# Designing a nanobody against a DUF3850 domain-containing protein

Target, a DUF3850 domain-containing protein: MKTPTVHELKITPFYFELQLSGMKRFEMRCNDRNYQVGDILNLNEWDGENYTGRSMTVEVTCMLTPKEFDAIVEPFVLLGTSEELEAVL

Starting nanobody, numbered sequentially: QVQLVESGGGLVQPGGSLRLSCAASGFTVSDYTMIWVRQAPGKGPEWIAYINDEGNIYRDDSTKGRFTISRDNAKNTLYLQMTSLKPEDTALYYCARVDEGFLPFAYRGPGTQVTVSS

Computed backbone of the complex, before any changes:
Amino acid sequence: MKTPTVHELKITPFYFELQLSGMKRFEMRCNDRNYQVGDILNLNEWDGENYTGRSMTVEVTCMLTPKEFDAIVEPFVLLGTSEELEAVL
Amino acid sequence: QVQLVESGGGLVQPGGSLRLSCAASGFTVSDYTMIWVRQAPGKGPEWIAYINDEGNIYRDDSTKGRFTISRDNAKNTLYLQMTSLKPEDTALYYCARVDEGFLPFAYRGPGTQVTVSS
């Protein structure tokens, strides 16, 4: 079916706020989750010891990899992210 | 204060084995993606293997399964088991904690030297 994969990720409070406000529309991550364009990232705010209880979802809108772009260093990928998606119930 | 301290390097003959350790303090290794990286003289850093916070392991194909990352959560320590060592494996080996964010800067240790020569 066409259900995108949902990835559960930690994000620090500083970067959580940047995503929430729309000032940050990307994530640089190790490609440990086989990310694909169209996948969903559930960004769970993590303060270094505990989840704070806040989370937000964004869609992967584009992906830059080391295979295509020398400036992206292995094993990282650059994920373009949408603004926060509305909750799905 | 986050600290990472590597040990276990040294001089080894080709075909030999070493186990590197990375003792962590100031954070819990199982909460983060942890990575081993090496840097040979005159070359850029090269990732080797990482273990994510779910315990899944990823390896670079260049070592062709000769190197195995693991961790001991009770000791808060990351390991790299190296086998079938070759002269081209000569490098400074260090561990790092991969922080998510705008830039993939991480806390890293000072490294441990591995020298493979006959």
């Amino acid at each position: 079916m066409k259900t995108p994969t949902v990835h559960e990720l930690k994000i620090t409070p500083f970067y959580f706020e940047l995503q929430l406000s729309g000032m940050k529309r990307f994530e640089m991550r190790c490609n440990d989750r086989n990310y694909q364009v169209g996948d969903i990232l559930n960004l769970n705010e993590w303060d270094g010891e505990n989840y704070t209880g806040r989370s937000m979802t964004v869609e992967v809108t584009c992906m830059l990899t080391p295979k295509e772009f020398d400036a992206i260093v292995e094993p990282f990928v650059l994920l373009g992210t949408s603004e926060e998606l509305e909750a799905v119930l | 204060q986050v600290q990472l301290v590597e040990s276990g390097g040294g001089l080894v003959q080709p075909g030999g084995s070493l186990r590197l350790s990375c003792a962590a303090s100031g954070f819990t290794v199982s909460d983060y993606t942890m990575i081993w990286v090496r840097q040979a003289p005159g070359k850029g850093p090269e990732w080797i293997a990482y273990i994510n916070d779910e315990g899944n392991i990823y390896r670079d194909d260049s070592t062709k399964g000769r190197f195995t990352i693991s961790r001991d959560n009770a000791k808060n320590t990351l390991y790299l088991q190296m086998t079938s060592l070759k002269p081209e494996d000569t490098a400074l080996y260090y561990c790092a904690r991969v922080d998510e964010g705008f830039l993939p800067f991480a806390y890293r240790g000072p490294g441990t030297q591995v020298t493979v020569s006959s």

Every structure and outcome here comes from computation, not measurement.

## I35R/G101M

Binder I35 in CDR1 rests against target P75, while G101 in CDR3 grazes target Y15, K24 and M28. What does I35R/G101M do to the starting template?

It is predicted to destabilize the complex severely. No reliable pose emerges, but a charged arginine plausibly suits the nonpolar P75 ring poorly.

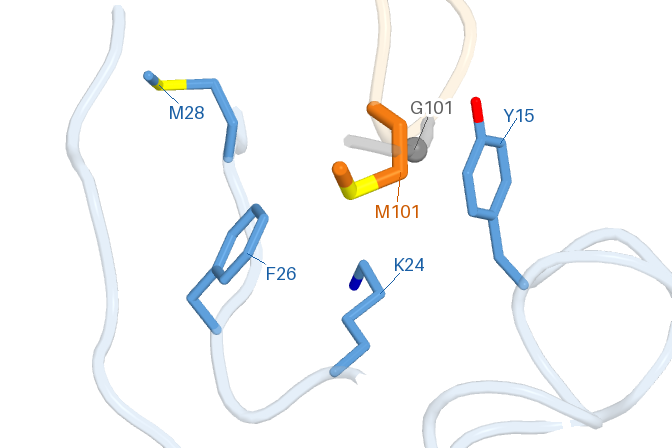
G101M near target Y15, K24, F26 and M28, with the old residue gray, the new orange and the target blue. Only one of the repeated predictions is pictured each time, with dashes for its possible hydrogen bonds; the text follows the consensus of the predictions, so the two can differ.

## V98P/E100D/G101D

In CDR3, V98 contacts target C30 and F76, E100 meets target I11 and R29 and hydrogen-bonds to T12, and G101 touches little. How does V98P/E100D/G101D fare?

The candidate is predicted to be neutral. P98 keeps only F76, D100 still bonds to the T12 backbone, and D101 reaches target Y15 and forms a salt bridge with K24. Losing the C30 contact and bringing D101 near the target's acidic E27 may offset the gains.

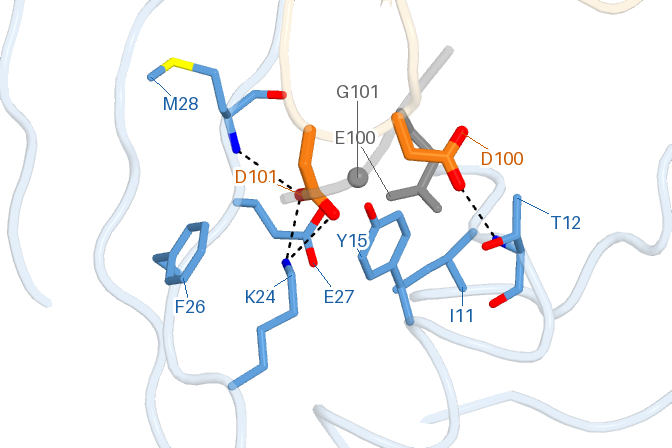
E100D/G101D among target T12, Y15, K24 and E27.

## F102W/P104M

Farther along CDR3, F102 lies against target Y15 and F26, and P104 against target F76. What follows from F102W/P104M?

Predicted affinity hardly moves. W102 only brushes Y15, M104 shifts to target V73, and binder E54 gains a salt bridge to target R33, perhaps balancing the lost packing.

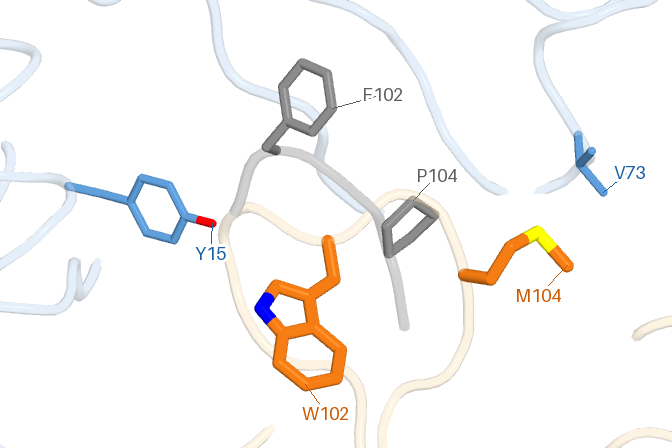
F102W/P104M beside target Y15 and V73, with the old binder overlaid on the new pose.

## Y50A/E100R/F102L

Y50 in CDR2 spans target C30, D32 and P75, E100 bonds to target T12, and F102 meets target Y15 and F26. What is the effect of Y50A/E100R/F102L?

Predicted affinity falls, and the binding geometry is uncertain. Removing the broad tyrosine ring or placing a positive charge near target R29 could be responsible.

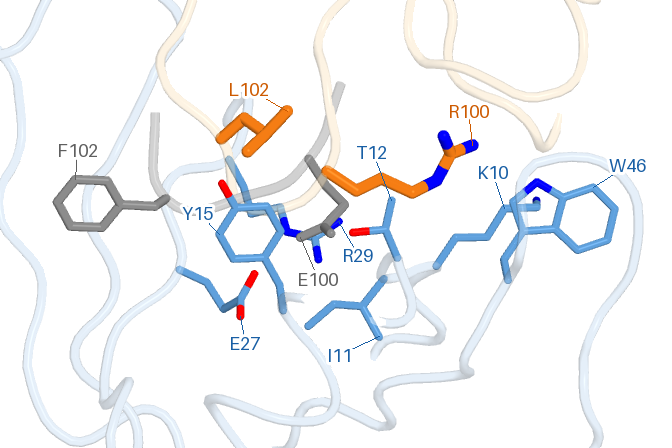
E100R/F102L near target K10, T12, Y15 and R29.

## D53E/G101A

D53 in CDR2 forms salt bridges with target K10 and R33, while G101 skims target Y15. How does D53E/G101A compare with the template?

The pair is predicted to be neutral. E53 keeps only the K10 bridge and A101 settles against Y15, possibly an even trade.

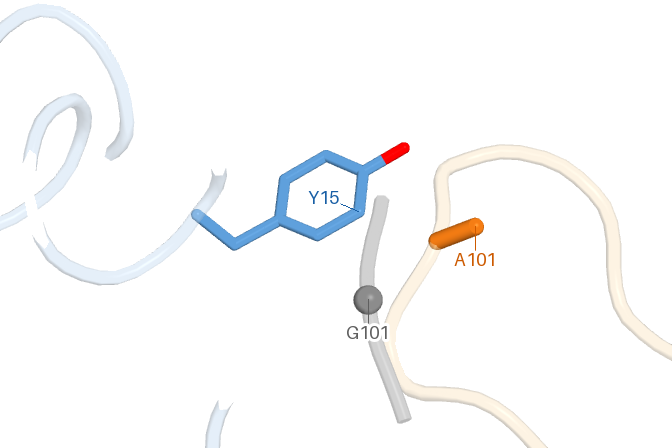
G101A beside target Y15.

## E54D/F102I

E54 in CDR2 just reaches target R33, and F102 leans on target Y15 and F26. What happens with E54D/F102I?

Predicted affinity stays about level. D54 remains peripheral, and I102 retains only a glancing contact with Y15. The contacts do not explain why the lost packing costs so little.

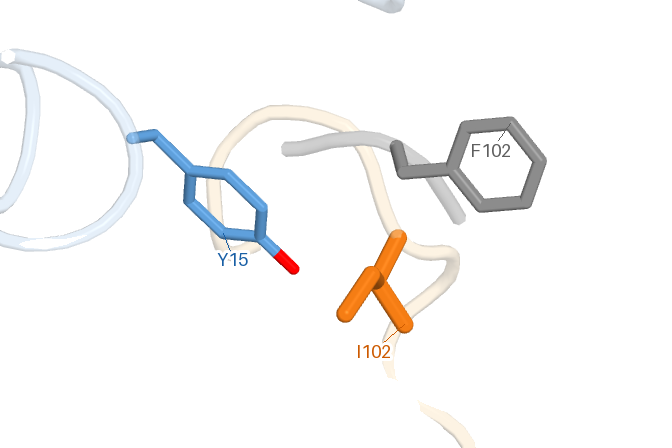
F102I beside target Y15, with the old binder overlaid on the new pose.

## V98Y/F102I

Binder V98 sits against target C30 and F76, and F102 against target Y15 and F26. Where does V98Y/F102I lead?

It is predicted to be deleterious and yields no dependable pose. Since F102I is tolerated alongside E54D, suspicion falls on Y98, which may be too bulky for this site.

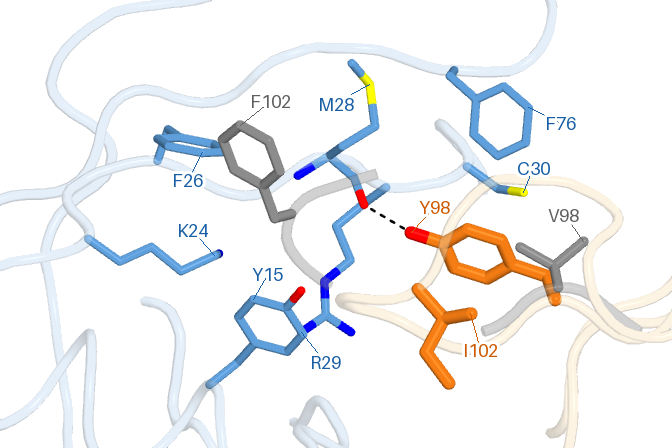
V98Y/F102I with target Y15, F26, C30 and F76.

## T33I/E100D/F105Y

The template is still the starting design. Its T33 in CDR1 grazes target C30 and D32, E100 contacts target I11, T12 and R29, and F105 in CDR3 has no consistent partner. What does T33I/E100D/F105Y do?

This candidate is predicted to stabilize the complex and becomes the template. I33 nestles against C30, D100 keeps the hydrogen bonds to T12, Y105 reaches target F76, and binder F102 adds target K24. Fuller packing around C30 and F76 is a likely reason, though no substitution is tested alone.

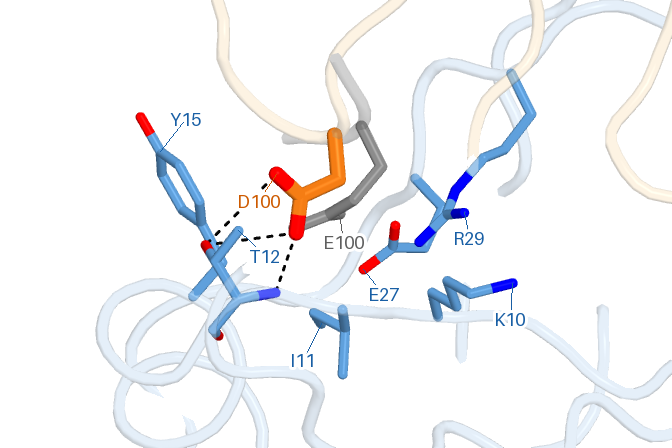
E100D near target K10, I11, T12 and R29.

## N52P/P104D

N52 in CDR2 hydrogen-bonds to target D32, and P104 touches target F76. How does the complex respond to N52P/P104D?

Predicted affinity falls sharply, leaving no trustworthy pose. Proline cannot donate a hydrogen bond, and aspartate brings charge to an aromatic surface, so either could contribute.

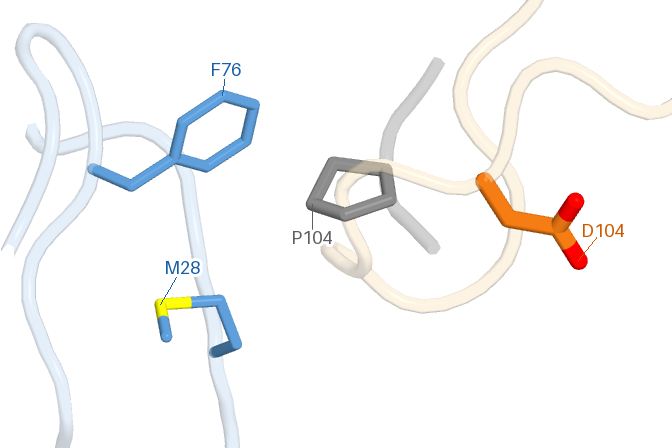
P104D beside target M28 and F76.

## D53K/F102I/Y105F

Binder D53 pairs with target K10 and R33, F102 covers target Y15, K24 and F26, and Y105 meets target F76. What comes of D53K/F102I/Y105F?

The combination is predicted to be strongly deleterious. Its contacts cannot be assigned, but repulsion between K53 and the target's K10 and R33 seems the likeliest cause.

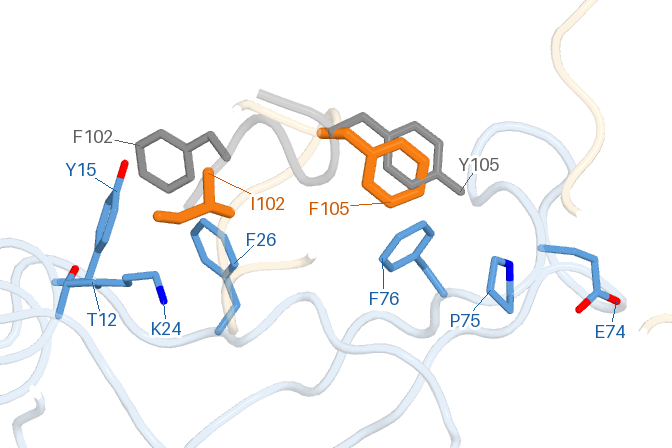
F102I/Y105F overlaid on the template's pose, near target Y15, K24, F26 and F76.

## E54D/Y58F

In CDR2, E54 skims target R33, while Y58 lies against target D32 and hydrogen-bonds to its backbone. How does E54D/Y58F fare?

Predicted affinity rises, and both substitutions join the template. D54 has no lasting target contact, and F58 stays against D32 without the hydrogen bond. The hydroxyl appears dispensable, but these contacts leave the gain unexplained.

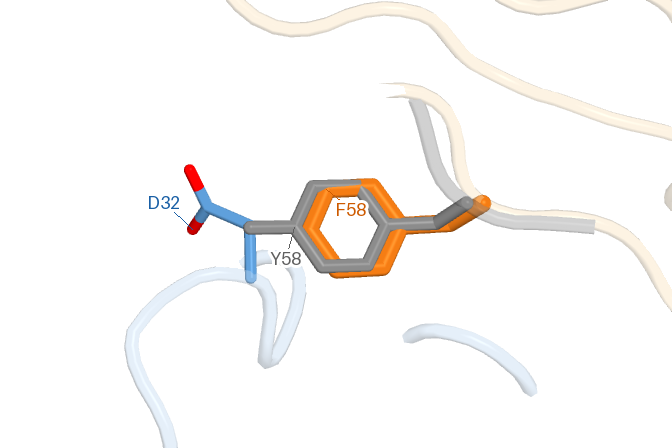
Y58F beside target D32.

## F58Y/F102I

Binder F58 now rests on target D32, and F102 on target Y15, K24 and F26. What is the effect of F58Y/F102I?

The pair is predicted to destabilize the complex. Y58 regains its hydrogen bond, while I102 only brushes Y15. Lost aromatic packing may matter, but F102I is tolerated in an earlier candidate, so the returning tyrosine may also play a part.

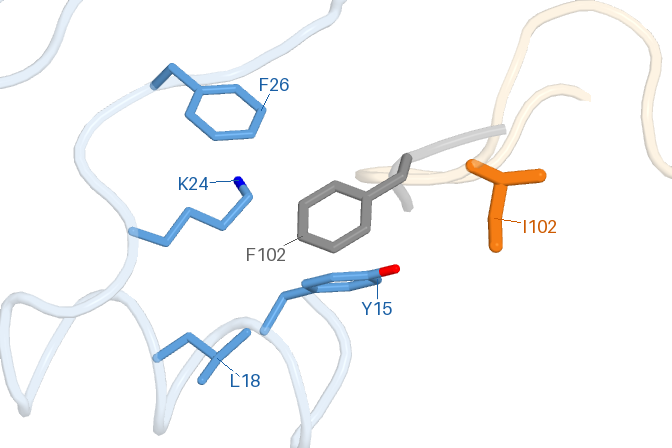
F102I among target Y15, L18, K24 and F26.

## D54E/D100E/Y105F

Binder D54 has no regular partner, D100 contacts target I11 and bonds to T12, and Y105 touches target F76. What happens when D54E/D100E/Y105F restores the starting residues?

Predicted affinity falls. E54 remains unengaged and F105 still meets F76, but E100 exchanges I11 and T12 for a salt bridge with target R29. Glutamate does bond to T12 in the starting design, so the shorter aspartate may simply hold that arrangement more reliably.

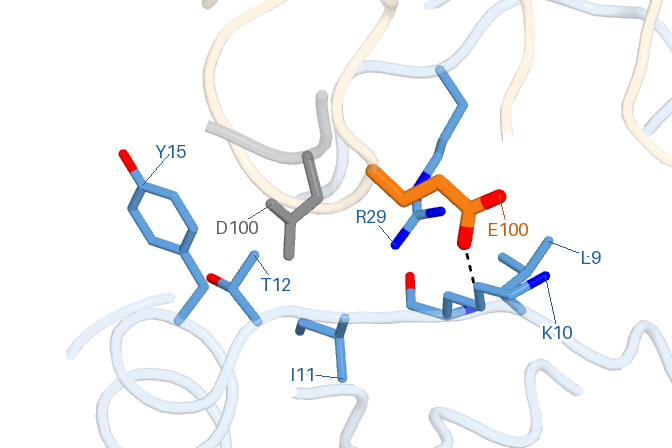
D100E near target I11, T12 and R29.

## Y50S/D53W/G101I

Binder Y50 covers target C30, D32 and P75 and bonds to the D32 backbone, D53 pairs with target K10, and G101 grazes target Y15. What follows from Y50S/D53W/G101I?

The candidate is predicted to destabilize the complex greatly, with no clear binding pose. Losing both the tyrosine's packing and the salt bridge probably undermines CDR2's hold.

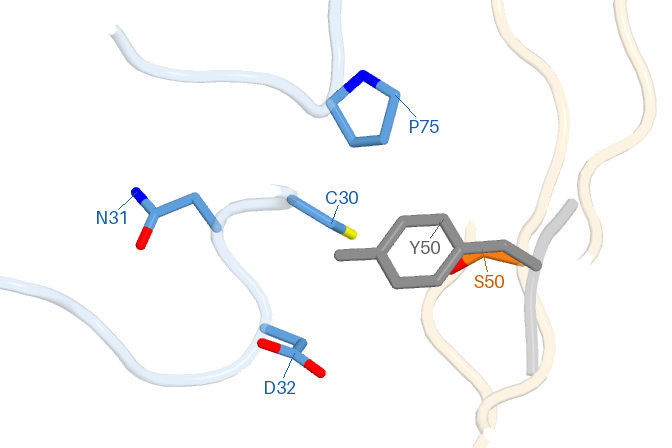
Y50S with target C30, N31, D32 and P75.

## V98L/G101F

Binder V98 contacts target C30 and F76, while G101 scarcely reaches target Y15. How does V98L/G101F compare?

It is predicted to be deleterious. L98 keeps both partners and F101 lies against Y15, so the contacts alone offer no explanation. Leucine's shape may fit less well, or a large ring in place of glycine may strain the loop.

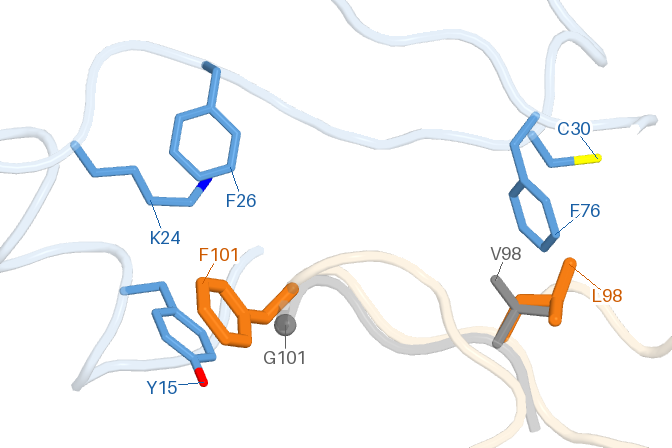
V98L/G101F with target Y15, K24, F26, C30 and F76.

## D53E/V98I

Binder D53 forms a salt bridge with target K10, and V98 meets target C30 and F76. What does D53E/V98I do?

The pair is predicted to be beneficial and is carried forward. Both residues keep their partners, although E53 approaches the like-charged target D32, and binder Y32 gains a hydrogen bond to the target G48 backbone. Since D53E is neutral alongside G101A, I98 may be the larger contributor, adding bulk while keeping valine's β-branching, but its effect is not isolated.

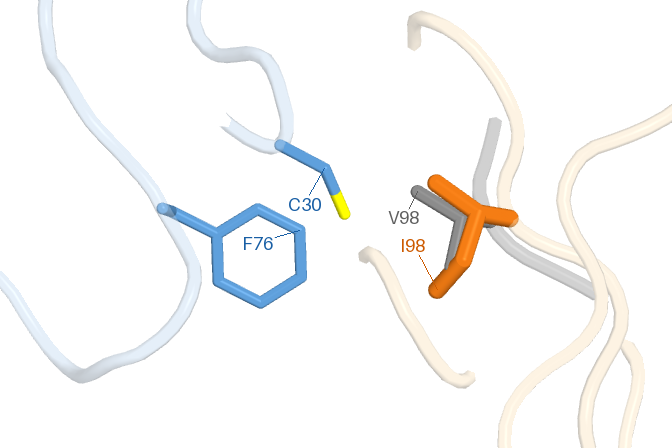
V98I beside target C30 and F76.

## I33V/F58V

Binder I33 sits against target C30, and F58 against target D32. Where does I33V/F58V lead?

Predicted affinity falls steeply. V33 still contacts C30, but V58 hardly reaches D32. Binder Y32 loses its bond to target G48, though E53 gains a salt bridge to target R33. Removing the ring at position 58 is a plausible main cause.

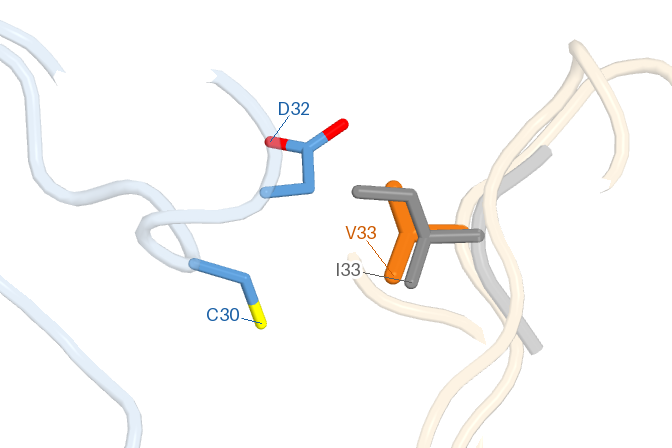
I33V beside target C30 and D32.

## T33I/D53E/E54D/Y58F/V98I/E100D/F105Y

The template that emerges from D53E/V98I is the best design overall, with predicted affinity far above the start and a confidently modelled interface.

Its sequence: QVQLVESGGGLVQPGGSLRLSCAASGFTVSDYIMIWVRQAPGKGPEWIAYINEDGNIFRDDSTKGRFTISRDNAKNTLYLQMTSLKPEDTALYYCARIDDGFLPYAYRGPGTQVTVSS

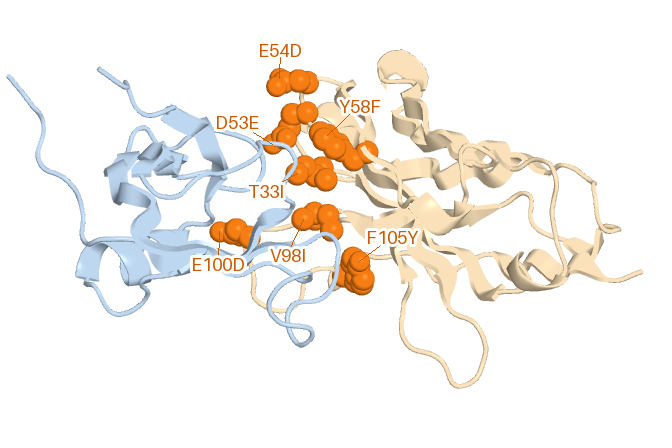
The final complex, with the target pale blue, the binder pale orange and side chains that differ from the start as orange spheres.

The predictions favor close nonpolar packing over target C30, P75 and F76. The binder supplies it through isoleucines at 33, 35 and 98, aromatic W47, Y50 and Y105, and P104. Around target D32, they favor hydrogen bonds from binder Y50 and N52 and an aromatic ring at 58, preferably phenylalanine.

They also favor an acidic residue at binder position 53 for target K10, and aspartate at 100 for target T12. Binder D31 and Y32 engage target W46, while F102 covers target Y15, K24 and F26, although its replacement is sometimes tolerated.

The candidates that fare worse suggest avoiding charge at binder positions 35 and 104, positive charge at 53 and 100, proline at 52, small residues at 50 and 58, and aromatic bulk at 53 and 98. No candidate that enlarges G101 improves the prediction. Because the substitutions always come in groups, each preference remains an inference.